Student: What is the target, and where is its binding site?

Tutor: It is a bacterial protein containing a polymerase beta nucleotidyltransferase domain. The site spans helix residues such as Pro51, Pro52, Asp55, Glu78 and Phe89, strand residues such as Asp40, Asp70, Leu72 and Tyr74, and loop residues Phe25, Arg50 and Asp87.

Student: Here is the target sequence: MTEEVLESIAQRIARAFQPEKVILFGSYASGMPTPDSDVDILVIMETALRPPERDLIVSDLFRPRPCPMDILVYTPQEVQEQLRKRDPFIAEVLRTGRVLYAQK

Our starting template is this 70-residue minibinder: SPLSPKEKQEVTELVEKLMRKEGIPIDEKIVEDVIFYIERRSPRKLYGYMKMMGFTDEDVLEVFEKFLNN

Here is the predicted structure of the unmutated complex.
């Protein structure tokens, strides 16, 4: 329930939203998940939606959820702004994350 | 889980105080978004959201300690 599920999740996001990237991070990306671990995913895509609205549309896509999961949605501009500010969270996700999908 | 009206008042007061401290214009939508993430028990998303809006790590920890570590 790891690689096939992860690939399925990324493909559903890709078909629905055509994001720039879908990045797996956290314990599943490092290969050290525990029984309590969520599948942690960063979606980078252009959107005019406010962050809570992004969460709702993504949650609706995975109803019912295939596994415990936590999906974050940032725009490319928001990612660049966090990197410019040297915020460690986004930088760590980009440094250690595993790209599951990238737009050509 | 839903916050009581008193808890929502406490979130509002804290977040507005932090917005003033950081020079973020007071915006009721920011307070509503913070409440949204607290009610969903989504600390990672709350962290990312608050950082996106201009809050510091210290601000986020203050909100976590008061409303998510109870």
């Amino acid at each position: 329930m790891t690689e096939e599920v992860l690939e399925s999740i990324a493909q559903r996001i890709a078909r629905a939203f055509q994001p720039e990237k879908v990045i797996l991070f956290g314990s599943y990306a490092s290969g050290m998940p525990t029984p309590d671990s969520d599948v942690d995913i960063l979606v980078i895509m252009e959107t005019a939606l406010r962050p809570p609205e992004r969460d709702l549309i993504v949650s609706d896509l995975f109803r019912p959820r295939p596994c415990p999961m936590d999906i974050l949605v940032y725009t490319p501009q928001e990612v660049q702004e966090q990197l410019r500010k040297r915020d460690p969270f986004i930088a760590e996700v980009l440094r250690t994350g595993r790209v599951l999908y990238a737009q050509k | 889980s839903p916050l009581s009206p008193k808890e929502k008042q406490e979130v509002t007061e804290l977040v507005e105080k932090l917005m003033r401290k950081e020079g973020i214009p007071i915006d009721e939508k920011i307070v509503e978004d913070v409440i949204f993430y607290i009610e969903r028990r989504s600390p990672r998303k709350l962290y990312g959201y608050m950082k996106m809006m201009g809050f510091t790590d210290e601000d986020v920890l203050e909100v976590f300690e008061k409303f998510l570590n109870n």

Tutor: It meets the target through helices 2 and 3. All structures and binding effects here are computed, and only experiments could confirm them.

Student: What does Y47F do in the binder's helix 3?

Tutor: The design ranks about the same, so the template stays. Tyr47 only grazes the target's Asp87, and Phe47 has no steady contact, suggesting that the hydroxyl contributes little.

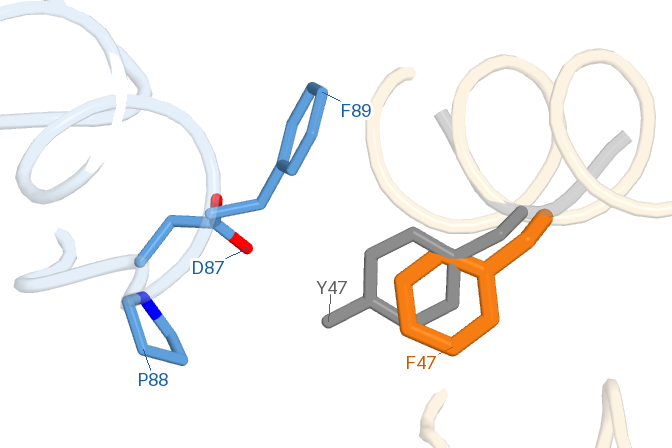
Y47F near the target's Asp87, Pro88 and Phe89, with the old side chain gray, the new one orange and target residues blue. Dashes in these pictures mark polar contacts in a single prediction; the text follows the consensus of the predictions, so the two can differ.

Student: And R44Q, on the same helix?

Tutor: It ranks worse. Arg44 forms salt bridges with the target's Asp40 and Asp70, which neutral glutamine cannot do. The mutant has no reliable pose, so blaming the lost charge is an inference.

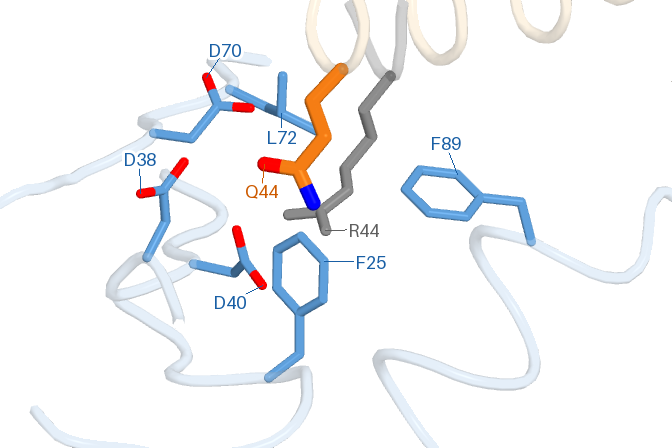
R44Q with the target's Phe25, Asp40 and Asp70.

Student: What about G48V?

Tutor: The modelled interaction gets stronger, and this becomes the template. Gly48 in helix 3 hardly reaches the target's Tyr74, whereas Val48 packs against Tyr74 and Phe89. Its nonpolar side chain probably fills space that glycine leaves empty.

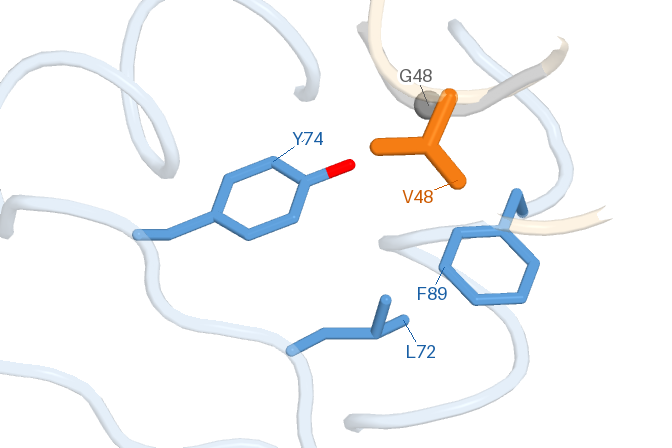
G48V with the target's Leu72, Tyr74 and Phe89.

Student: How does F36G/R44K fare?

Tutor: It comes out behind in the prediction. In helix 2, Gly36 loses the packing of Phe36 against the target's Pro52 and Leu56. Lys44 keeps the bridges to Asp40 and Asp70 but loses arginine's contact with Phe25. Other contacts shift too, and neither mutation can be singled out.

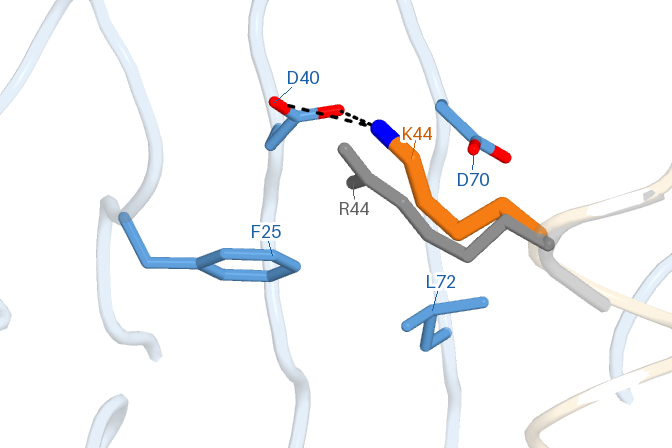
R44K with the target's Phe25, Asp40 and Asp70.

Student: What happens with D33N in helix 2?

Tutor: It ranks far lower. Asp33 pairs with the target's Arg50 and rests against Pro52, while the mutant cannot be placed with confidence. Asparagine is similar in size but neutral, which points to the charge as important.

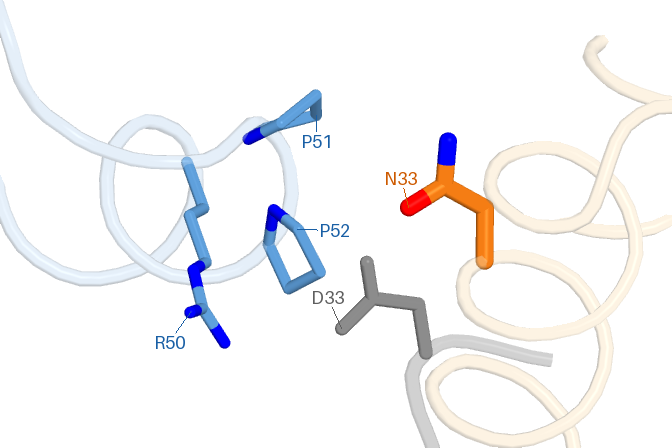
D33N with the target's Arg50, Pro51 and Pro52.

Student: And R44A?

Tutor: The predicted effect is strongly negative, with no dependable pose. Alanine has neither the charge to pair with the target's Asp40 and Asp70 nor the length with which Arg44 reaches Phe25.

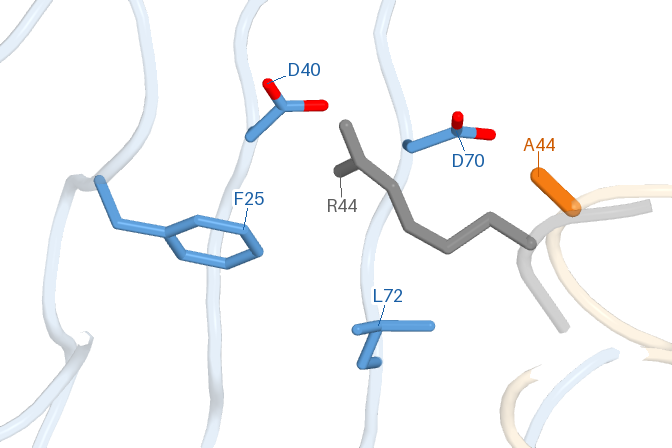
R44A with the target's Phe25, Asp40 and Asp70.

Student: What does K45P/V48I do?

Tutor: This design ranks far worse and has no trustworthy pose. In the template, Lys45 bridges to the target's Asp70, hydrogen-bonds to the Ile71 backbone and packs against Asp55 and Leu72, while Val48 meets Tyr74 and Phe89. Proline removes the charge and may distort helix 3, but isoleucine's share of the loss is unknown.

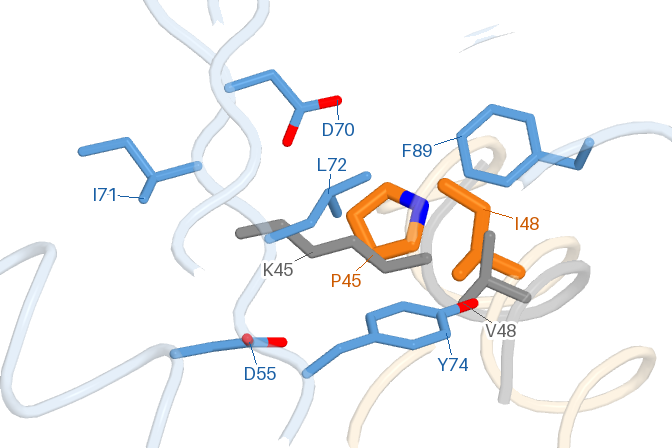
K45P/V48I with the target's Asp55, Asp70, Ile71, Tyr74 and Phe89.

Student: How about Y37W/K51R?

Tutor: It ranks higher, and both mutations join the template. In helix 2, Tyr37 packs against the target's Pro52, while the larger Trp37 also covers Pro51 and Asp55. In helix 3, Lys51 only brushes Gln82 and Asp87, but Arg51 forms a salt bridge with Asp87. The binder's Arg40 also gains a bridge to Asp55. Either mutation, or both, could be responsible.

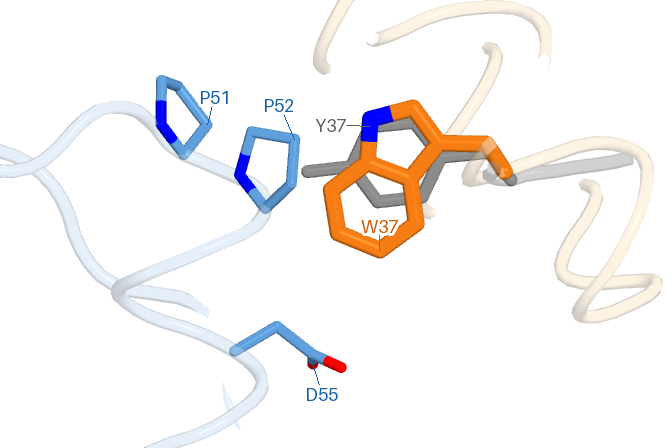
Y37W with the target's Pro51, Pro52 and Asp55.

Student: What does R44L give?

Tutor: The modelled interaction gets weaker. Leu44 packs against the target's Phe25 and Phe89 but gives up the bridges to Asp40 and Asp70. Nonpolar contact apparently makes up only part of what arginine offers.

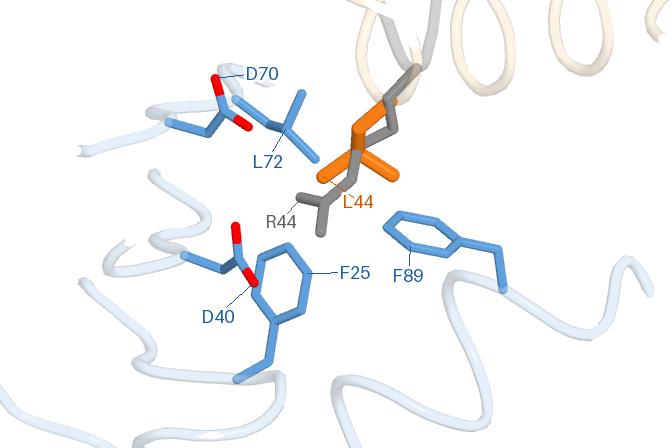
R44L with the target's Phe25, Asp40, Asp70 and Phe89.

Student: And Y49W in helix 3?

Tutor: It comes out far ahead in the prediction and becomes the template. Tyr49 packs only against the target's Pro51, whereas Trp49 also reaches Leu72, Val73, Tyr74 and Glu78. The broad indole ring seems to suit this largely nonpolar patch. Nearby, the binder's Val48 trades Tyr74 for Leu72, Lys45 leaves Leu72, and Met52 gains Gln82.

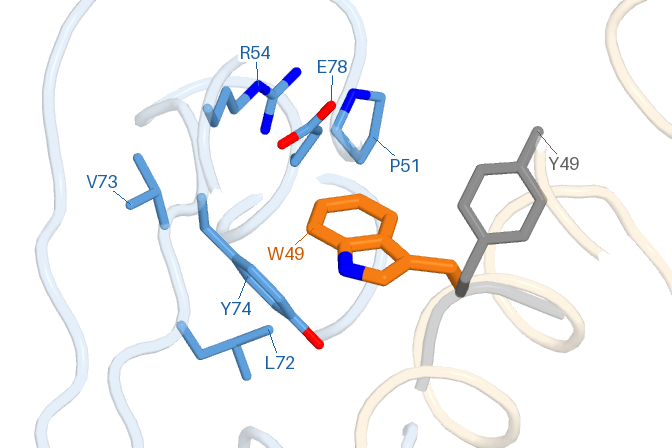
Y49W with the target's Pro51, Leu72, Val73, Tyr74 and Glu78.

Student: What about K45D?

Tutor: It ranks much lower, and its pose is uncertain. Lys45 bridges to the target's Asp55 and Asp70 and donates a hydrogen bond to the Ile71 backbone. Aspartate cannot take over those roles and would probably repel both acids.

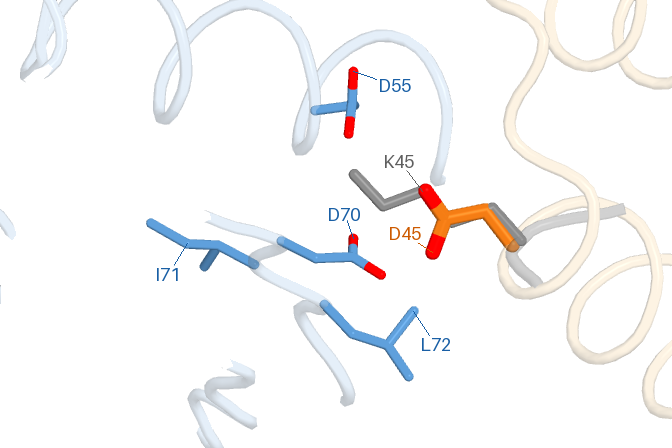
K45D, laid onto the earlier design's pose, with the target's Asp55, Asp70 and Ile71.

Student: How does M52K in helix 3 do?

Tutor: The predicted effect is negative. Met52 packs against the target's Tyr74, Glu78 and Gln82, while Lys52 keeps only Glu78, adding a salt bridge there. The binder's Arg51 loses Asp87, and Val48 and Trp49 lose Leu72. The new bridge and small gains elsewhere seem not to repay these losses.

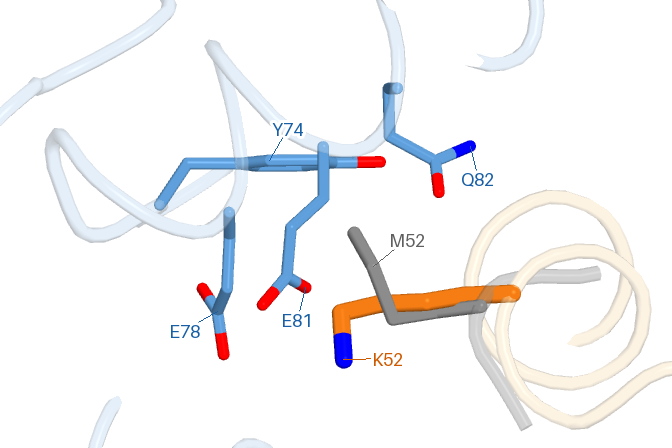
M52K with the target's Tyr74, Glu78 and Gln82.

Student: And D33A/R44A?

Tutor: It ranks far worse, with no convincing placement. Alanines remove the side chains that pair with the target's Arg50, Asp40 and Asp70, and that pack against Pro52, Phe25 and Phe89. R44A alone is very costly on an earlier template, so this says little about D33A itself.

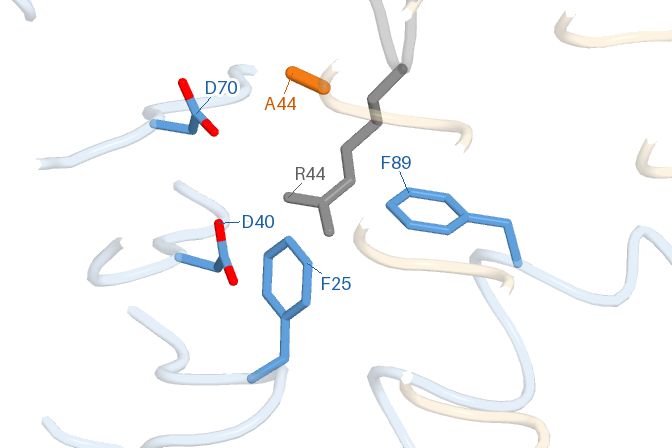
R44A with the target's Phe25, Asp40, Asp70 and Phe89.

Student: What does R44N/Y47E do?

Tutor: The modelled interaction gets much weaker. Neither new residue holds a steady contact, and the binder's Val48 slips off the target's Phe89. Arg44 bridges to Asp40 and Asp70 and packs against Phe25 and Phe89, while Tyr47 merely skims Pro88 and Phe89. That makes R44N the likelier cause, though Y47E may contribute.

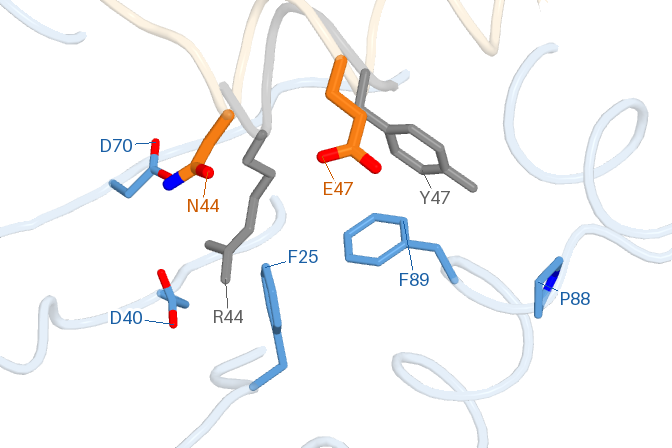
R44N/Y47E with the target's Phe25, Asp40, Asp70, Pro88 and Phe89.

Student: How about R44Q/M52K?

Tutor: It comes out far behind in the prediction. Gln44 makes only glancing contact with arginine's partners. Lys52 bridges to the target's Glu78 and keeps Gln82 but loses Tyr74, and the binder's Trp49 loses Leu72 and Glu78. Each mutation also ranks lower alone, so both probably contribute.

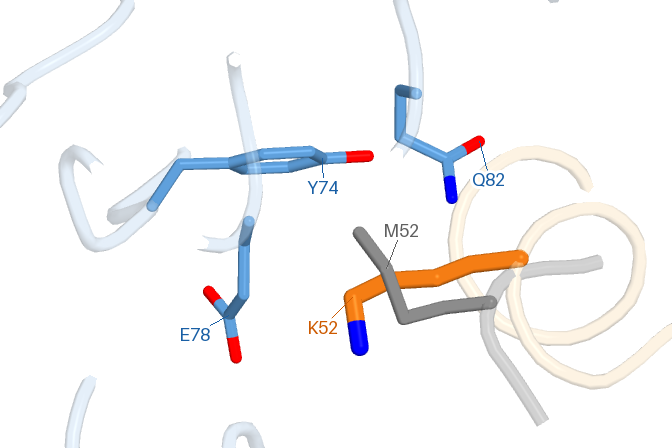
M52K with the target's Tyr74, Glu78 and Gln82.

Student: And F36I/R40H, both in helix 2?

Tutor: The design ranks much lower. Ile36 keeps the target's Pro52 but loses Leu56. His40, shorter than arginine and mostly neutral, loses the Asp55 salt bridge and the Ser59 hydrogen bond. The binder's Lys45 also loses its bridge to Asp70. The cost cannot be divided between the mutations.

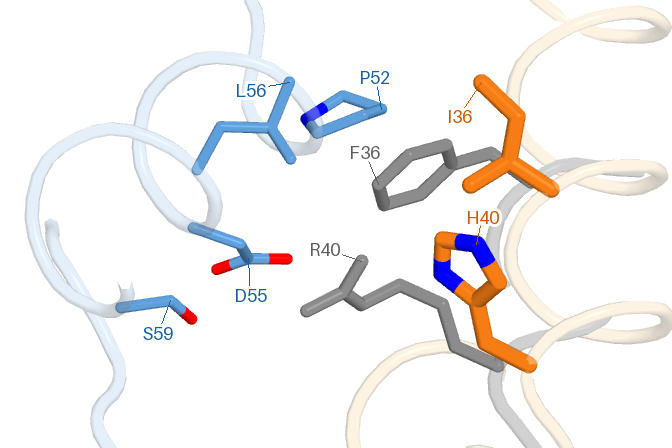
F36I/R40H with the target's Pro52, Asp55, Leu56 and Ser59.

Student: Which design is best overall?

Tutor: The template carrying Y37W/G48V/Y49W/K51R, which ranks far higher than the start and has a confidently predicted interface.

Its sequence is: SPLSPKEKQEVTELVEKLMRKEGIPIDEKIVEDVIFWIERRSPRKLYVWMRMMGFTDEDVLEVFEKFLNN

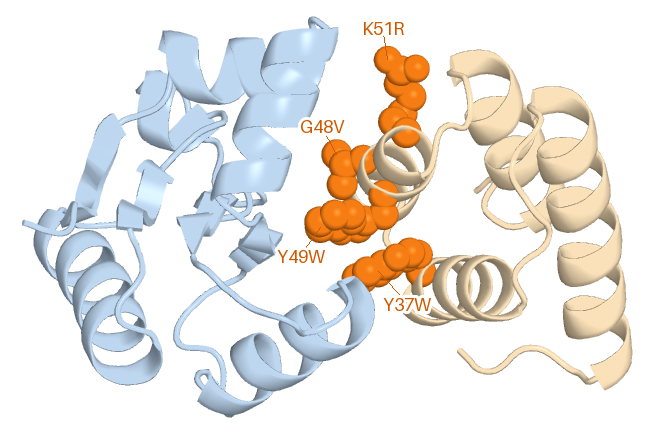
The whole final complex, with the target pale blue, the binder pale orange and side chains that differ from the start as orange spheres.

Student: So what does this target want from a binder?

Tutor: The predictions favor matched charges beside broad nonpolar packing. The binder's Asp33 answers the target's Arg50, Arg44 pairs with Asp40 and Asp70 while lying against Phe25 and Phe89, and Lys45 engages Asp55 and Asp70. For packing, they favor valine at binder position 48, methionine over lysine at 52, and especially tryptophan at 49, between the target's Pro51 and Tyr74.

The binder's Phe36 and Trp37 over the target's Pro52, Arg40 at Asp55 and Arg51 at Asp87 also look useful, though they are only changed in pairs. Binder position 47 tolerates phenylalanine. The predictions argue against neutralizing Asp33 or Arg44, reversing the charge of Lys45, or trading the packing of Met52 for a salt bridge.